Scientist: The target is a transglycosylase SLT domain-containing protein from Oxalobacteraceae, possibly just one domain of it: MCPNFQNTKDGQGFLPGRYLAAALLLTCATCATAKEIPRQCFDDAGKRFNLPRPDILRALAQQESSSACIARHSVNSNGTYDIGCMGINSSWLPMLHRQFGITEQDLLEPCTNVHVGAWIFAKNVRRFGDTWQAVGAYNAASESKRMEYAWKIYRHLNAAR

The starting binder is a 125-residue nanobody: DVQLVESGGGSVQAGGSLRLSCAASGKTSDIVAMGWFRQAPGKEREGVAAGHTFTRRTYYADSVKGRFTVSLDNAENTVYLQMNSLKPEDTALYYCAAARTFIPDFLSPELYDYWGQGTQVTVSS

Here is the predicted structure of the unmutated complex.
């Protein structure tokens, strides 16, 4: 299990720096999987859930995490937090566990996180059709906030051109 | 609403190899597990190998560990079983199965919702 960089910065007292730095560097090297999401994860998830635009999934990851796949994002105003590459909200955890046996720890693995995010987005597509409302619903419940979010995704797609 | 189609069965000499495949079609998005089960004549159906479709964790019966490998192609909704070092005791009708909701035991046939027709594997001495 890879230690979290945030735990090292936030909760760790100062141990002899040579020892701590060496252990940290070794651990960070073994955890390099969180730095980049393989393009294949997005392509596979898109195909699995019948989403013909995997570039939308990549844009969602870019918006939610800058593709850095941070284990936990900052706490939202309602006390929830977002997890991993696709910013999976912690309110999903009870359902993911009940329906799929998926835990928060599982969501730290980038491809698992992308597949869960794609599964959520596919539910939006079933609800709203293949529209910008479905894209916006990834983040927001109200129509105006869905469209605000959809514009952020549109900008990511155009920047990647 | 989920259909499973197996292929790859056949006859082989002891020590040989076979690769089974199973393609899922229909409403597959909520499938959480896919796996392989087998039933020899006069015996009950038993779990062989299975995988979690999101996390990719795999599960094996003790009798096949080290010889069989299950793998999942999420993009094609297909599960494979690579069977190496086959023994006459592996002779059975092999079934593909899928589950829609969380299952605490991936090798328990009673927890699976959808089943293929089966493909025969025969291993001669």
């Amino acid at each position: 299990m890879c230690p979290n960089f945030q735990n090292t910065k936030d909760g760790q007292g100062f141990l002899p720096g040579r020892y701590l730095a060496a252990a940290l560097l070794l651990t960070c090297a073994t955890c390099a999987t969180a730095k980049e999401i393989p393009r294949q994860c997005f392509d596979d998830a898109g195909k699995r859930f019948n989403l013909p635009r995997p570039d939308i999934l990549r844009a969602l990851a870019q918006q939610e995490s800058s593709s850095a796949c941070i284990a936990r994002h900052s706490v939202n105003s309602n006390g929830t937090y977002d997890i991993g590459c696709m910013g999976i909200n912690s309110s999903w955890l009870p359902m993911l566990h009940r329906q799929f046996g998926i835990t928060e720890q599982d969501l730290l693995e980038p491809c698992t996180n992308v597949h869960v995010g794609a599964w959520i987005f596919a539910k939006n597509v079933r609800r709203f059709g293949d529209t910008w409302q479905a894209v916006g619903a990834y983040n927001a419940a109200s129509e105006s906030k869905r469209m605000e979010y959809a514009w952020k995704i549109y900008r990511h797609l155009n920047a990647a051109r | 609403d989920v259909q499973l189609v197996e292929s790859g069965g056949g006859s082989v000499q002891a020590g040989g190899s076979l690769r089974l495949s199973c393609a899922a079609s229909g409403k597959t998005s909520d499938i959480v597990a896919m796996g392989w089960f087998r039933q020899a004549p006069g015996k009950e159906r038993e779990g062989v190998a299975a995988g979690h479709t999101f996390t990719r964790r795999t599960y094996y019966a003790d009798s096949v560990k080290g010889r069989f490998t299950v793998s999942l192609d999420n993009a094609e909704n297909t599960v494979y079983l690579q069977m190496n070092s086959l023994k006459p005791e592996d002779t059975a009708l092999y079934y593909c199965a899928a589950a829609r909701t969380f299952i605490p035991d991936f090798l328990s046939p009673e927890l699976y919702d959808y089943w293929g027709q089966g493909t025969q594997v025969t291993v001669s001495s």

Where does it sit?

Colleague: On a mostly helical site, where the target's Phe49, Phe100, Ile102, Val116 and Trp119 lie alongside charged residues such as Arg48 and Asp106. All three CDR loops and a little framework make contact. Numbering runs sequentially along each chain, without an antibody scheme. Every structure and binding outcome here comes from computation rather than experiment.

Scientist: The binder's Val32, in CDR1, rests against target Phe100. True or false: V32I would favor binding.

Colleague: False; it is predicted to disfavor binding. Ile32 still meets Phe100, and binder Ser29 gains a backbone hydrogen bond to target Arg48, so the contacts don't explain the loss. The starting design remains the parent sequence, which changes only when a variant improves on it.

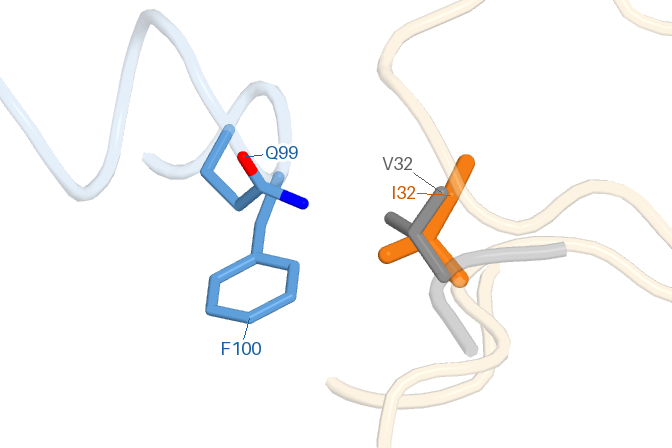
V32I beside target Gln99 and Phe100, with the old side chain gray, the new one orange and target residues blue. Throughout, dashed lines are the polar contacts of just the one model drawn; the text counts only contacts that most of the models share.

Scientist: In CDR2, His52 hydrogen-bonds to the backbone of target Phe100 and leans on target Ile102. What do you predict for H52I?

Colleague: Probably much weaker engagement, and no reliable bound arrangement emerges. Isoleucine is hydrophobic, but its side chain cannot make that hydrogen bond, which may be the problem.

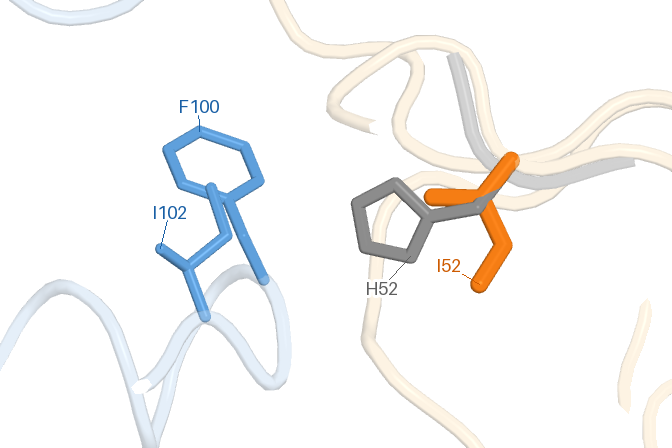
H52I overlaid on the parent's pose, with target Phe100 and Ile102.

Scientist: Phe54, also in CDR2, nestles among the target's Arg48, Phe49, Phe100, Ile102, His115, Val116 and Trp119, with a backbone hydrogen bond to Thr112. How does F54G affect the bound state?

Colleague: It is predicted to be greatly destabilised, and the nanobody cannot be placed with confidence. Glycine removes the whole side chain, presumably leaving a largely hydrophobic pocket empty.

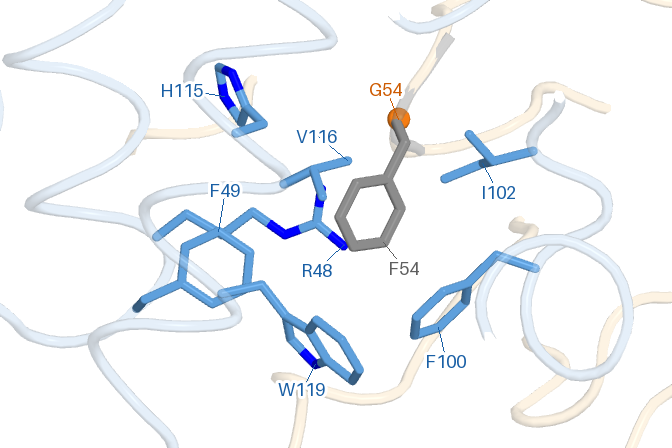
F54G overlaid on the parent's pose, amid target residues including Phe49, Phe100 and Trp119.

Scientist: F54L puts leucine into that same pocket. Is it beneficial, detrimental or neutral?

Colleague: Strongly detrimental in the prediction, again without a dependable pose. Hydrophobicity alone seems insufficient: leucine is smaller and branched, and probably cannot match a flat ring's fit among aromatic neighbours.

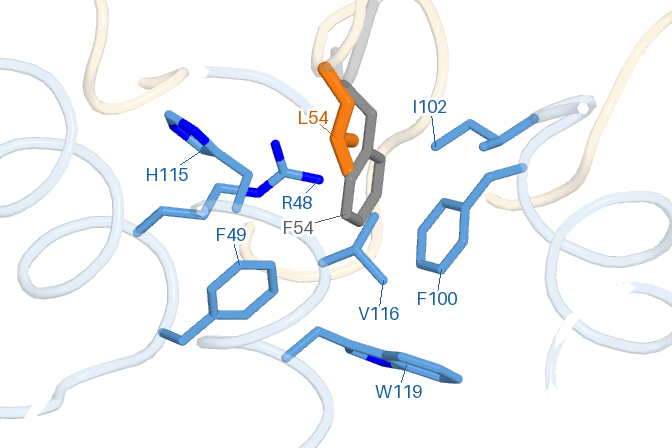
F54L among target residues including Phe49, Ile102, Val116 and Trp119.

Scientist: Thr101, in CDR3, only grazes target Gln99. Does T101S raise, lower or preserve binding?

Colleague: It roughly preserves predicted binding. Serine brushes Gln99 just as lightly, so the lost methyl group seems to contribute little. The parent sequence keeps threonine.

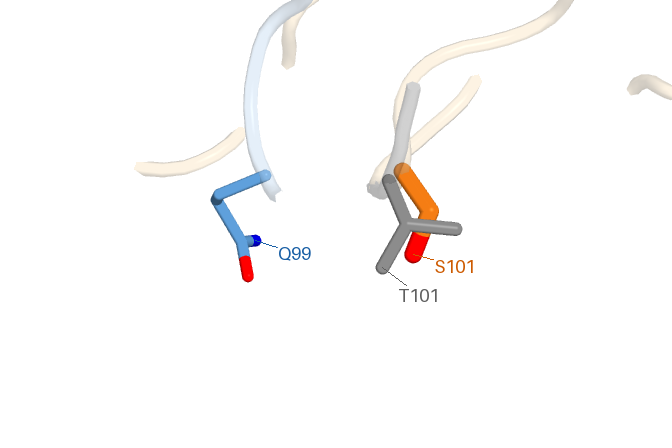
T101S beside target Gln99.

Scientist: Back to binder His52, with its bond to the target backbone and its contact with Ile102. Would you expect H52Y to destabilise the complex?

Colleague: Yes, the complex is likely destabilised severely, and the variant has no convincing placement. Tyrosine can donate a hydrogen bond, but its hydroxyl lies farther out than histidine's nitrogens, so the geometry may not suit.

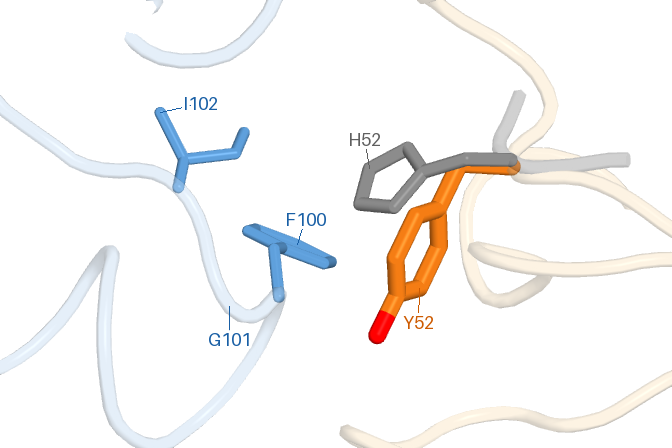
H52Y overlaid on the parent's pose, with target Phe100, Gly101 and Ile102.

Scientist: Arg57, in CDR2, forms a salt bridge with target Asp106. True or false: R57L would favor binding over the parent sequence.

Colleague: False; predicted binding is far poorer, and the pose becomes uncertain. Leucine offers the aspartate no positive charge, which plausibly accounts for the loss.

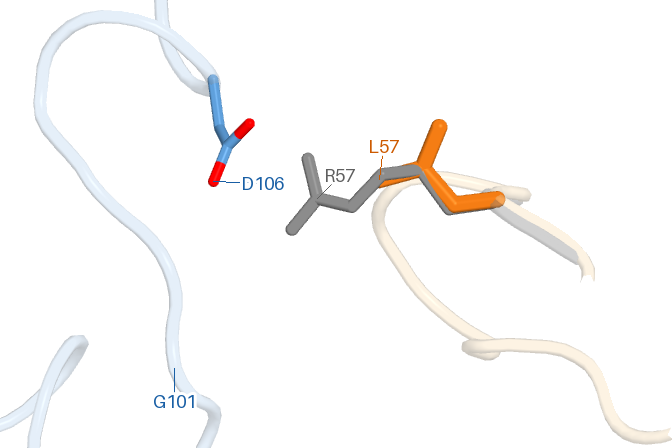
R57L overlaid on the parent's pose, with target Gly101 and Asp106.

Scientist: Ser29, in CDR1, lies against target Phe49. Predict the consequence of S29D.

Colleague: Probably stronger engagement. Asp29 keeps the Phe49 contact and adds a salt bridge to target Arg126. The gain likely comes from pairing with a positive charge that serine left unused. This variant becomes the parent sequence.

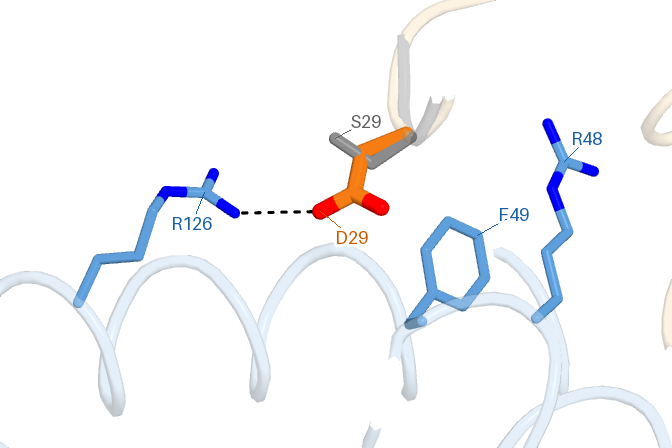
S29D with target Arg48, Phe49 and Arg126.

Scientist: On that background, R57N replaces the binder arginine paired with target Asp106. How would you characterise its impact on the bound state?

Colleague: The modelled bound state is greatly destabilised. Asn57 makes no lasting contact with the target. Although polar, asparagine is neutral and probably too short to reach the aspartate.

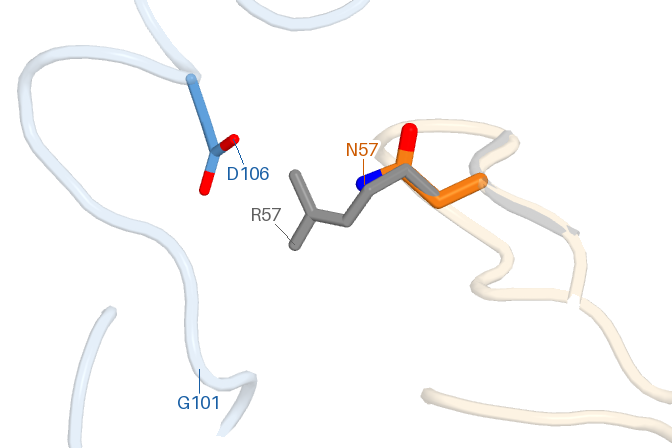
R57N with target Gly101 and Asp106.

Scientist: Asp30, in CDR1, touches target Phe100 and hydrogen-bonds to target Trp119. Choose a label for D30F: beneficial, detrimental or neutral.

Colleague: Detrimental, by a wide computed margin. Phe30 rests against Trp119, but the hydrogen bond and the Phe100 contact are gone. Even among aromatic residues, this spot seems to prefer an acceptor for the tryptophan's ring NH to another ring.

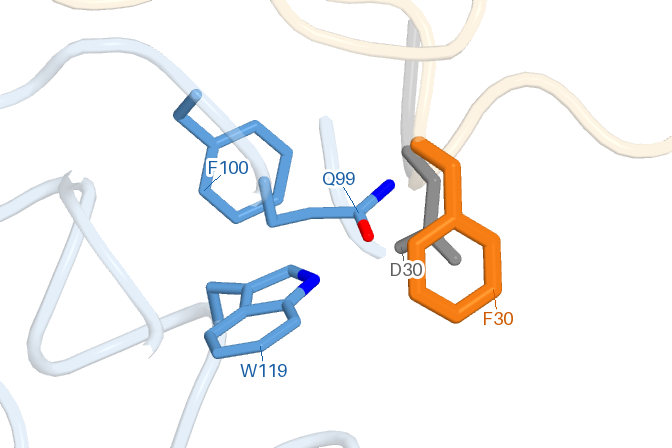
D30F with target Gln99, Phe100 and Trp119.

Scientist: Pro104, in CDR3, has no consistent contact with the target. Does P104E raise, lower or preserve binding?

Colleague: It raises predicted binding. Glu104 has no consistent contact either, so the contacts offer no explanation; an effect on loop shape or overall charge is only a guess. The parent sequence now carries both S29D and P104E.

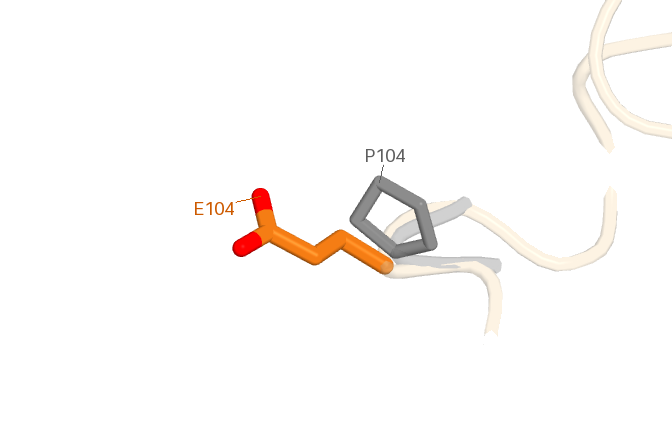
P104E, with no target residue near enough to be drawn.

Scientist: Ile31, in CDR1, makes a backbone hydrogen bond to target Arg48. Would you expect I31L to destabilise the complex?

Colleague: No, stability likely stays about the same. Leu31 keeps the bond, as one might expect of a main-chain interaction. Binder Asp29 also gains a backbone hydrogen bond to Arg48, without evident benefit. The parent sequence retains isoleucine.

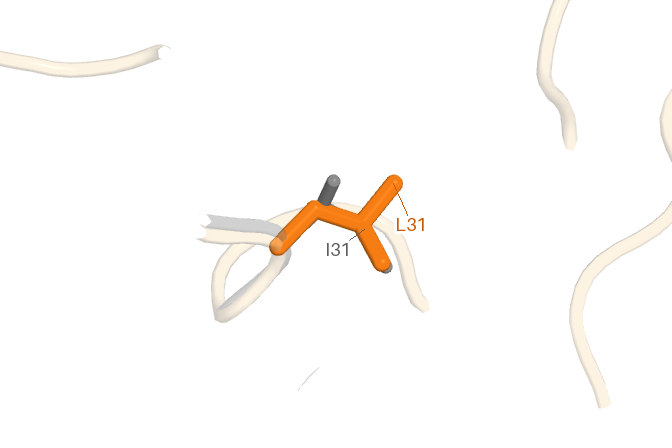
I31L, shown without target residues.

Scientist: H52W puts tryptophan where the binder's histidine meets target Phe100 and Ile102. True or false: this substitution would favor binding.

Colleague: False; it is predicted to disfavor binding heavily, with no trustworthy pose. Tryptophan has a ring NH but is much bulkier. Taken with isoleucine and tyrosine, this suggests the position needs both compact size and a well-placed hydrogen-bond donor.

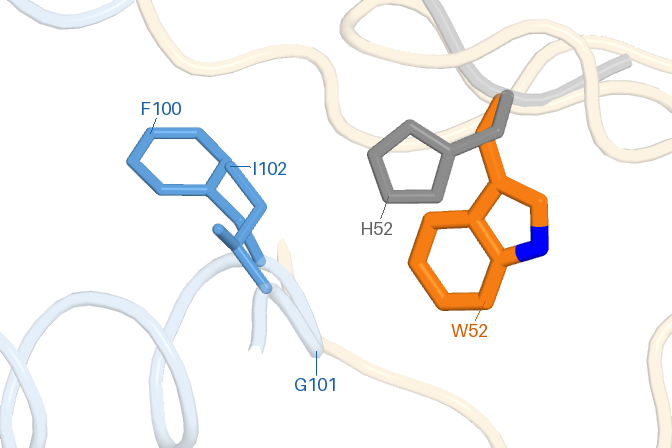
H52W with target Phe100, Gly101 and Ile102.

Scientist: F54A leaves a methyl group where the binder's phenylalanine occupies the target's hydrophobic pocket. What happens to engagement?

Colleague: It is probably far weaker, and no clear binding mode appears. Alanine lacks glycine's unusual flexibility, so the missing ring is the simplest explanation shared by the glycine, leucine and alanine variants.

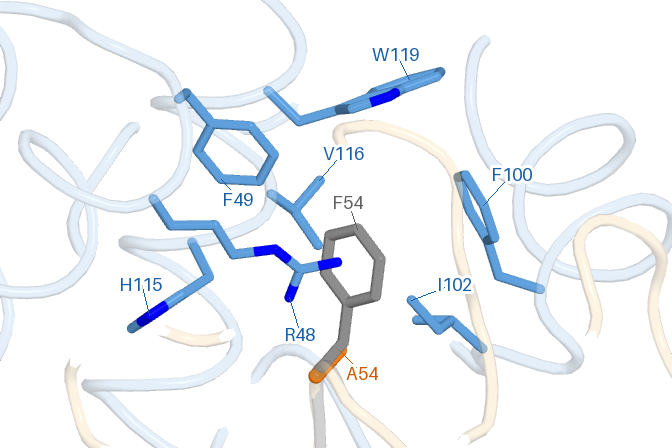
F54A overlaid on the parent's pose, amid target residues including Phe49, Phe100 and Trp119.

Scientist: R57V puts valine on the binder's side of the salt bridge with target Asp106. What is the impact on the bound state?

Colleague: It is sharply destabilised in the prediction. Val57 has no stable hold on the target. Leucine, asparagine and valine all give up both charge and reach, so either or both could matter.

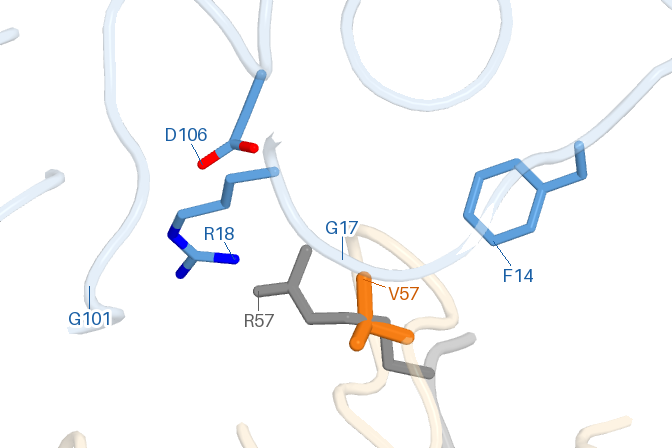
R57V with target Phe14, Gly17, Arg18, Gly101 and Asp106.

Scientist: Binder Asp29 touches target Phe49 and pairs with target Arg126. Would you call D29E beneficial, detrimental or neutral?

Colleague: Neutral, as computed. Glu29 keeps the Phe49 contact but lacks the salt bridge. That tempers the earlier explanation: a negative charge near Arg126 may be enough, without a direct pairing. Aspartate stays in the parent sequence.

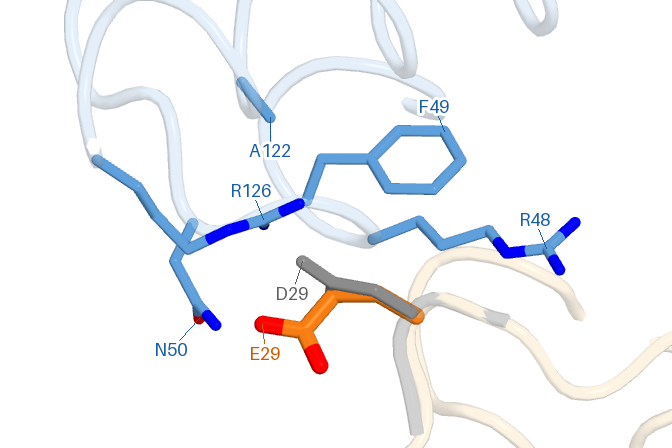
D29E with target Arg48, Phe49, Asn50, Ala122 and Arg126.

Scientist: I31Y puts an aromatic ring on the binder residue whose backbone bonds to target Arg48. Does it raise, lower or preserve binding?

Colleague: It lowers predicted binding. Tyr31 keeps the backbone bond, and the binder's framework residue Asn74 gains a hydrogen bond to target His115, so the contacts don't account for the drop. Since leucine is tolerated, the larger, more polar tyrosine may suit the loop less well. The substitution is not kept.

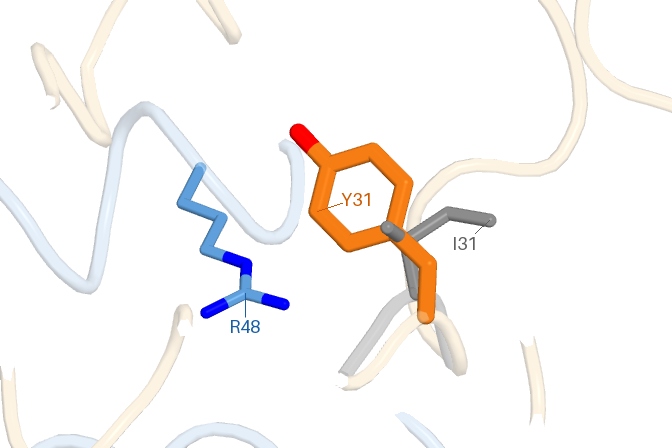
I31Y beside target Arg48.

Scientist: Which design comes out best overall?

Colleague: The one carrying S29D and P104E. It is predicted to bind far better than the start, with a confidently modelled interface: DVQLVESGGGSVQAGGSLRLSCAASGKTDDIVAMGWFRQAPGKEREGVAAGHTFTRRTYYADSVKGRFTVSLDNAENTVYLQMNSLKPEDTALYYCAAARTFIEDFLSPELYDYWGQGTQVTVSS

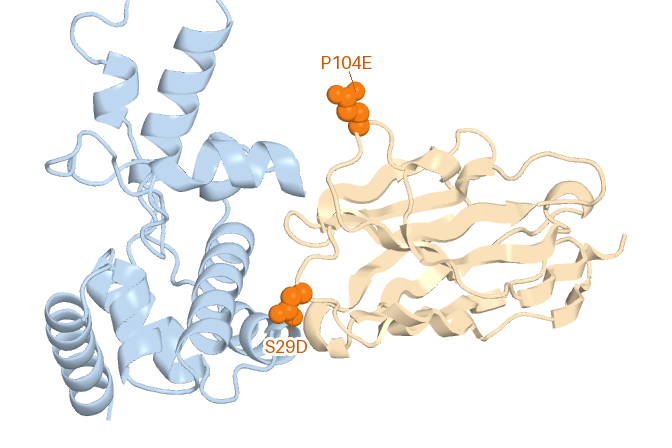
The whole final complex, with the target pale blue, the binder pale orange and the side chains from S29D and P104E as orange spheres.

Scientist: So what does this target want from a binder?

Colleague: The predictions favor an interface built around CDR2: a phenylalanine ring at 54 to fill the hydrophobic pocket, a compact histidine at 52 to bond with the backbone of target Phe100, and a long, positive arginine at 57 to reach target Asp106. In CDR1, they favor aspartate at 30 as a hydrogen-bond acceptor for target Trp119, and an acidic residue at 29 near target Arg126. Glutamate at binder position 104 is also favored, for unclear reasons.

The modelled interface includes hydrogen bonds from binder Thr53 to target Arg48 and from binder Phe102 to target Gln99, though no variant tests them. Serine at binder position 101 and leucine at 31 are tolerated without gain.

The predictions argue most strongly against shrinking the binder's Phe54, exchanging His52 for an aliphatic side chain or a larger ring, replacing Arg57 with something shorter and neutral, or trading Asp30's hydrogen bond for aromatic bulk. Isoleucine at 32 and tyrosine at 31 carry smaller but clear predicted costs, even though each comes with an extra hydrogen bond elsewhere.